Client: The target is the SUF system FeS cluster assembly SufBD core domain-containing protein from Muribaculaceae: MGDNGTGNKRLVISQQERMALTIVHGAGCTKEERLPADIEIREGGSLEIVIVSLSGGDSAADGGFSLATDIRLTGENASCRIYGAAICKGNDGTEMKINVRHLAENCTSTQSFRTIASGNAKCGFHGKITVAPGAQRTEAYQESHGILLSENARIETLPQLEIYADDVKCSHGATIGKLDENQIFYMRSRGISEKNARDILLRAFVSPIIGMIHEDTDKERIGLHVDNLLISI

The starting nanobody, numbered sequentially, is: QVQLVESGGGLVQAGGSLRLSCAASGSISSNILMGWYRQAPGKERELVAAILSPSTITYYADSVKGRFTISRDNAKNTVYLQMNSLKPEDTAVYYCAALDLLSITDYWGQGTQVTVSS

The two are predicted to dock like this:
Amino acid sequence: MGDNGTGNKRLVISQQERMALTIVHGAGCTKEERLPADIEIREGGSLEIVIVSLSGGDSAADGGFSLATDIRLTGENASCRIYGAAICKGNDGTEMKINVRHLAENCTSTQSFRTIASGNAKCGFHGKITVAPGAQRTEAYQESHGILLSENARIETLPQLEIYADDVKCSHGATIGKLDENQIFYMRSRGISEKNARDILLRAFVSPIIGMIHEDTDKERIGLHVDNLLISI
Amino acid sequence: QVQLVESGGGLVQAGGSLRLSCAASGSISSNILMGWYRQAPGKERELVAAILSPSTITYYADSVKGRFTISRDNAKNTVYLQMNSLKPEDTAVYYCAALDLLSITDYWGQGTQVTVSS
């Protein structure tokens, strides 16, 4: 596996095949694996991807995490679901570019990303959905949500839809904001400290993504790194 | 919507143990904080322990750390409170609560009595 998700490797999900991948960068990473830059999903094939990028310390001056992948749904009834979480602090930078192309009928895709940025971190997500002519009855959904914990942190989210078929259900949405003070007040009024209330909200924000990790040992290990990172954030 | 039913209370001698259960029925969304509160006679209701769903992250009142353990069985939608090394001061009605952080809505059980005799 030579290249950093930029086209060095091709993955094909065969007919009716189901595959789950977990890609980890930063804290909790035990080996350098990259998402293939080109993924094809054939008839009835299914792919689920969980991407987790966790701030790994003071190496932000040397760069960050960059990922680009193009996913083609080439057979009918193919599906893919992409879940991502990023927790960035210090001077960390991340950039994720995900293009999902619906090339056949009755295919479904989901892109769901959640980002926490603190310090001077800069995190970018560019999710693109293309629905080709004739890819009827496509369902494609994209959402990106971010929490800013500092005045200098930046989250950029650039969702893009290119729809060339008529009979489709497609949507996208993005929100970027601070922790909800109403939810903090609610918990404080029920005997939960402000510090714990903020911790609970950050954990509730990312735990659905972490919970998508297929392998229990990976889920537990990555969850511990998430816990440690959120304590210091 | 959400209904909570506690069980497992009773009378126990100091130093003993009890396990409380809280079965949840209905639709439980993500971002639910499940927990145990207690209220002794003449005192205000206080948080004892909480667990964030679906994770296993737990929070405890100082008075029970090291003695009580909250846990969850997601398949049964049930939260447990294992109470060890019980003291007379732990005597109270114990309430299960579910706090829906998104809708800012509480759900409460009917309570179960725990009595610790000296």

Consultant: All structures and binding outcomes here are computed predictions, not measurements.

Client: The binder's Y59, in CDR2, touches target N196 and I200 and hydrogen-bonds to D199. Is binding diminished by Y59N?

Consultant: No, predicted binding is enhanced, and this candidate becomes the parent sequence. N59 contacts target I192 and hydrogen-bonds to N196 and the S193 backbone. The shorter amide probably fits this loop better, letting binder L33 and L47 reach it too.

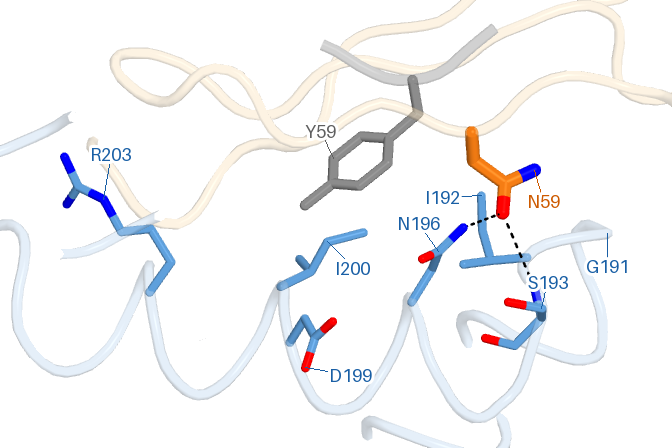
Y59N near target I192, S193 and N196, with the old side chain gray, the new orange and target residues blue. Here and below, any dashes link polar atoms that lie close in one sampled model; only those that persist from model to model count as bonds in the text.

Client: Binder L52 rests against target I200 and R203, while D106 in CDR3 hydrogen-bonds to target Y186 and salt-bridges R190. Is L52W/D106Y an upgrade or a downgrade?

Consultant: A large predicted downgrade. No reliable pose emerges, so contacts cannot explain it. Removing the charge may matter, but neither swap is isolated.

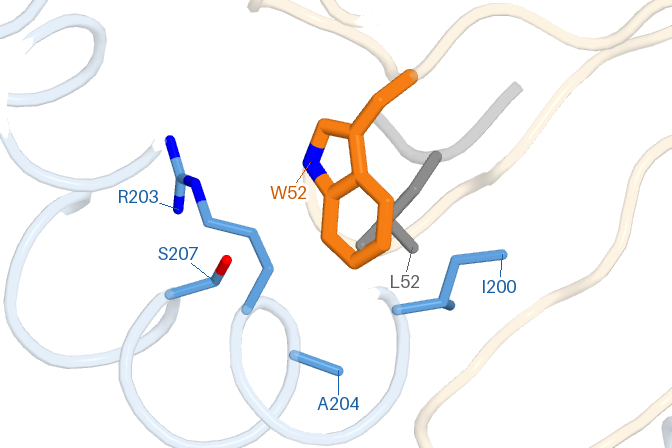
L52W with target I200, R203, A204 and S207.

Client: Binder L102 only grazes target Q183. With L102Y, would binding suffer?

Consultant: No, it is expected to hold steady. Tyrosine also just brushes Q183, suggesting a peripheral position. The parent sequence stays.

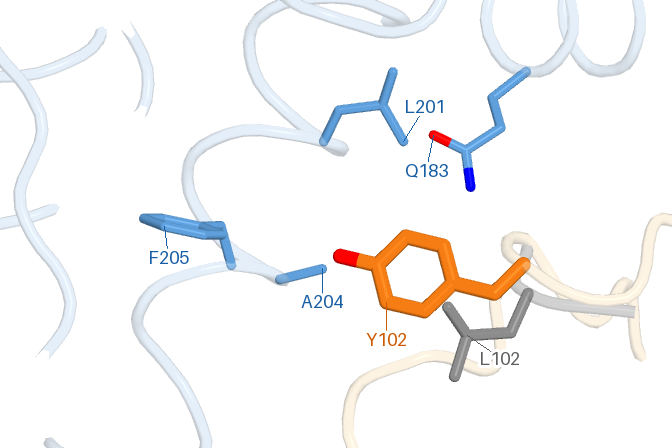
L102Y with target Q183, L201 and A204.

Client: Binder T105 hydrogen-bonds through its backbone to target Y186. Is binding enhanced by T105L?

Consultant: No, it is essentially unaltered in the prediction, so T105 stays. Leucine keeps that bond, which presumably depends little on the side chain.

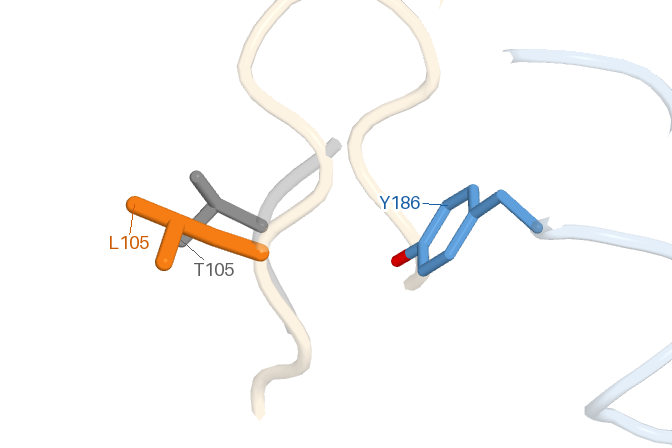
T105L with target Y186.

Client: S55 in CDR2 lies against target R203. Does binding get worse or better with S55W?

Consultant: Worse, the prediction suggests. Tryptophan meets target S207 instead, and neighbouring binder T56 loses its hydrogen bonds to target D227. The bulk may displace the loop.

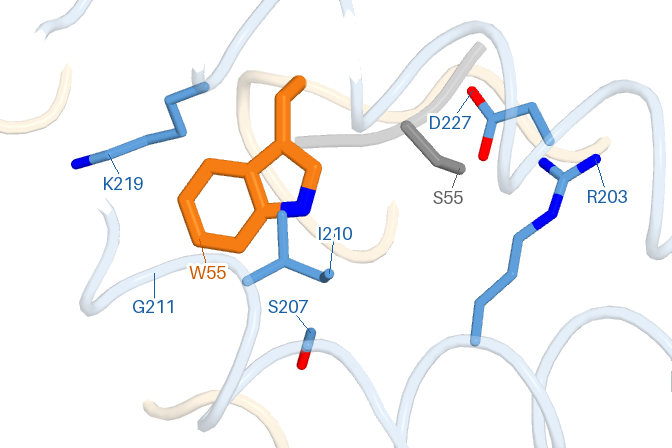
S55W with target R203, S207 and D227.

Client: Binder L102 skims target Q183, and binder I104 contacts N182 and Y186. What's the verdict on L102T/I104L?

Consultant: Neutral: predicted binding is unchanged, and neither swap is kept. T102 stays marginal, while L104 touches target Q183 and Y186, apparently an even trade.

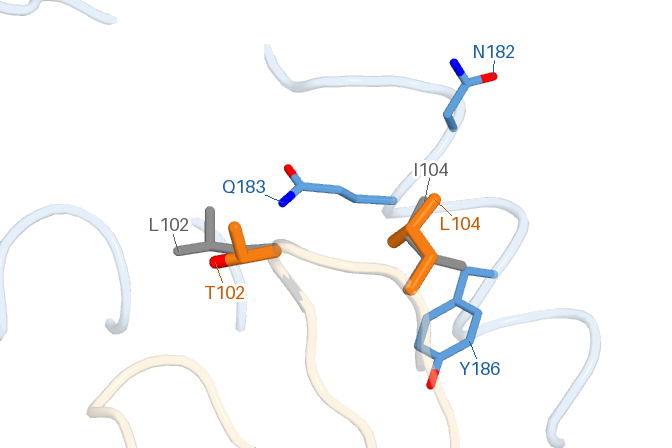
L102T/I104L with target N182, Q183 and Y186.

Client: I57 in CDR2 sits against target D199, I200 and R203. Is binding diminished by I57L?

Consultant: No, modelled binding is enhanced, and the parent sequence takes the swap. Leucine keeps those contacts and adds target D227 and I231. Branching farther from the backbone probably lets it span both helical stretches.

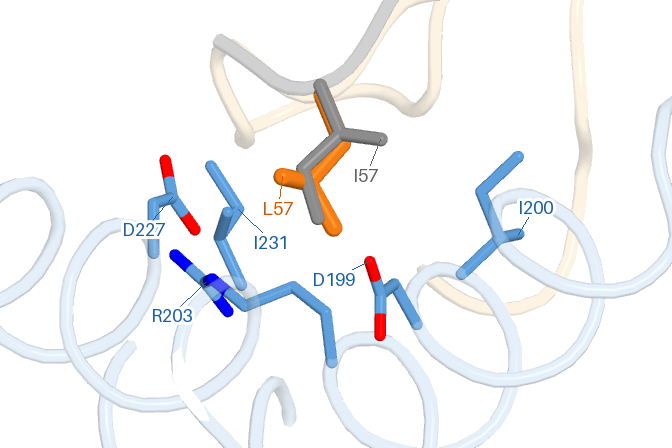
I57L with target D199, I200, R203, D227 and I231.

Client: L33 in CDR1 touches target I192 and I200. Is L33I an upgrade or a downgrade?

Consultant: Neither; a predicted sideways move, so L33 stays. Isoleucine adds target M187, perhaps offset by CDR3 losing contact with target L201 and N182.

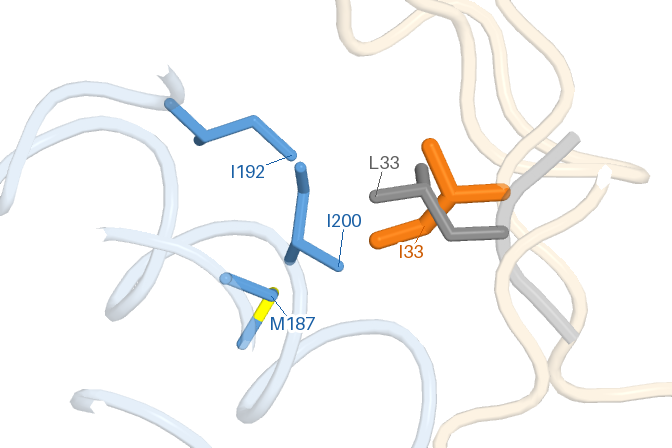
L33I with target M187, I192 and I200.

Client: Binder N59 hydrogen-bonds to target S193 and N196, and binder I104 contacts N182 and Y186. With N59Y/I104F, would binding suffer?

Consultant: Yes, predicted binding suffers greatly. Y59 trades those bonds for its original contacts, and binder L47 leaves target G191. F104 keeps isoleucine's partners and adds target Q183. The first candidate makes the reversal a likely contributor, though phenylalanine may share the blame.

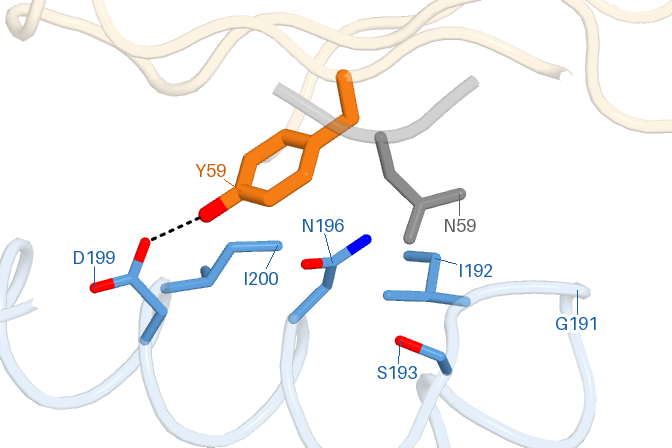
N59Y with target S193, N196, D199 and I200.

Client: Binder L52 contacts target I200, R203 and A204, while binder P54 hardly reaches R203 and S207. Is binding enhanced by L52Y/P54G?

Consultant: Yes, enhanced in the prediction, and both swaps join the parent sequence. Y52 keeps the packing and hydrogen-bonds to target S207, while the G54 backbone bonds to R203. Tyrosine's hydroxyl and glycine's flexibility could each help, but their effects cannot be separated.

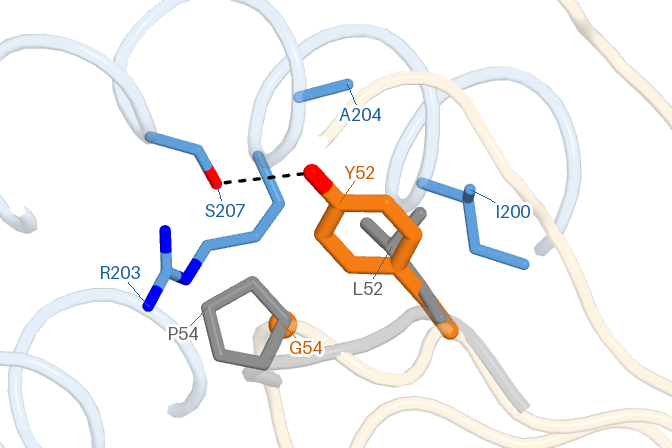
L52Y/P54G with target I200, R203, A204 and S207.

Client: L101 in CDR3 nestles against target Y186, M187 and L201, its backbone bonding to Q183. Does binding get worse or better with L101V?

Consultant: Worse, by the prediction. Valine touches only target M187 and I200, and binder Y52 loses its bond to S207. The shorter side chain, branched near the backbone, probably fills this hydrophobic patch poorly.

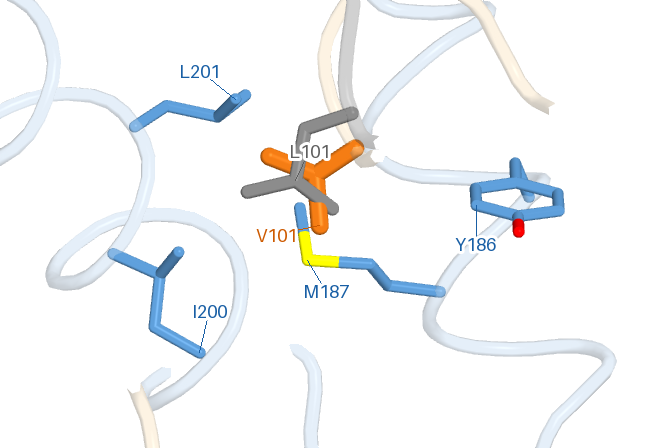
L101V with target Y186, M187, I200 and L201.

Client: What's the verdict on L101I, replacing that same leucine against target Y186, M187 and L201?

Consultant: Unfavourable, with weaker predicted binding. Isoleucine touches target Q183 and M187 but misses Y186 and L201, and binder Y52 again loses its hydrogen bond. Since isoleucine matches leucine in size, shape seems to matter.

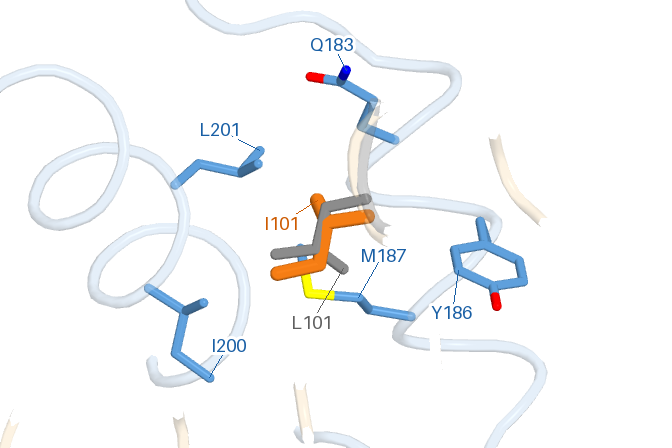
L101I with target Q183, Y186, M187 and L201.

Client: Binder S55 lies against target R203, and binder D100 only brushes Y186. Is binding diminished by S55E/D100S?

Consultant: Yes, predicted binding is sharply diminished. E55 grazes target D227, S100 stays marginal, and CDR2 loses hydrogen bonds to target R203, S207 and D227. As with tryptophan, a larger residue at 55 may unsettle the loop, here perhaps also repelling D227, but D100S could contribute.

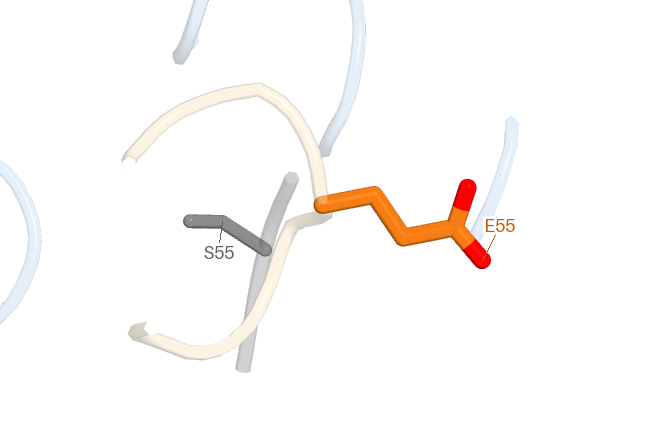
S55E, with the old binder overlaid on the new pose and no target residue near enough to draw.

Client: Binder D106 hydrogen-bonds to target Y186 and pairs with the charge of R190. Is D106W an upgrade or a downgrade?

Consultant: A large predicted downgrade. Tryptophan contacts both and still bonds to Y186, but the salt bridge disappears, and binder L99 and L101 lose packing. An aromatic ring apparently cannot replace the charge, which also fits the candidate containing D106Y.

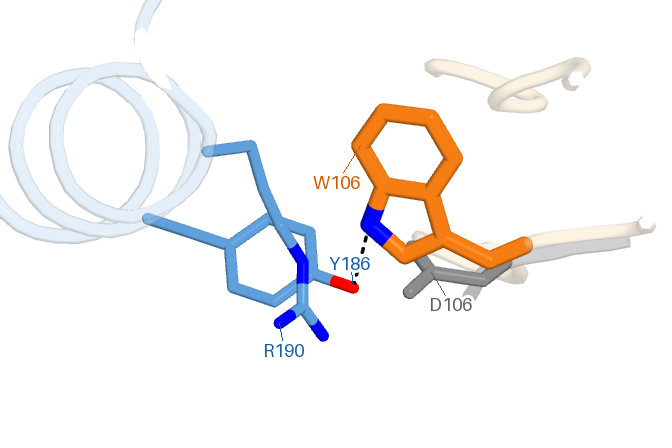
D106W with target Y186 and R190.

Client: L99 in CDR3 leans on target Y186 and R190. With L99V, would binding suffer?

Consultant: Yes, it is expected to suffer. Valine keeps Y186 but loses R190, and binder L101 and I104 also shed contacts. Leucine's reach may help seat the whole loop.

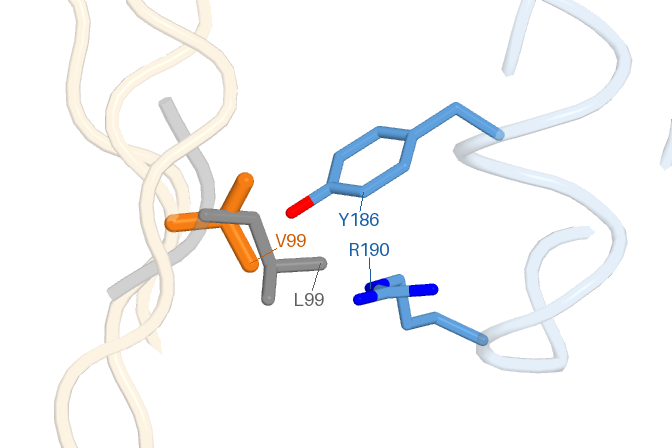
L99V with target Y186 and R190.

Client: Which candidate is best overall?

Consultant: The one carrying L52Y/P54G/I57L/Y59N, with a confidently modelled interface and far better predicted binding than the start: QVQLVESGGGLVQAGGSLRLSCAASGSISSNILMGWYRQAPGKERELVAAIYSGSTLTNYADSVKGRFTISRDNAKNTVYLQMNSLKPEDTAVYYCAALDLLSITDYWGQGTQVTVSS

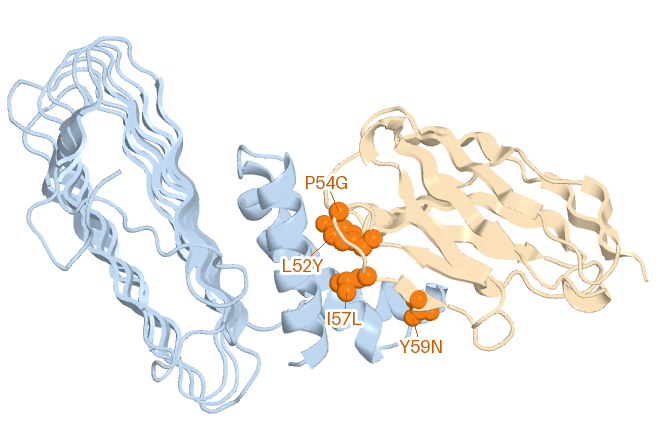
The final complex, with the target pale blue, the binder pale orange and side chains changed from the start as orange spheres.

Client: What does this target want from a binder?

Consultant: The predictions favour two gripping regions. In CDR3, they favour leucines at 99 and 101 around target Y186, and an acidic D106 facing R190. In CDR2, they favour a short amide at 59 for target S193 and N196, leucine at 57 reaching I231, and tyrosine at 52 together with glycine at 54 beside R203 and S207.

They argue against valine at binder 99, valine or isoleucine at 101, bulk at 55 and aromatics at 106. The swaps tried at 33, 102 and 105 make little predicted difference.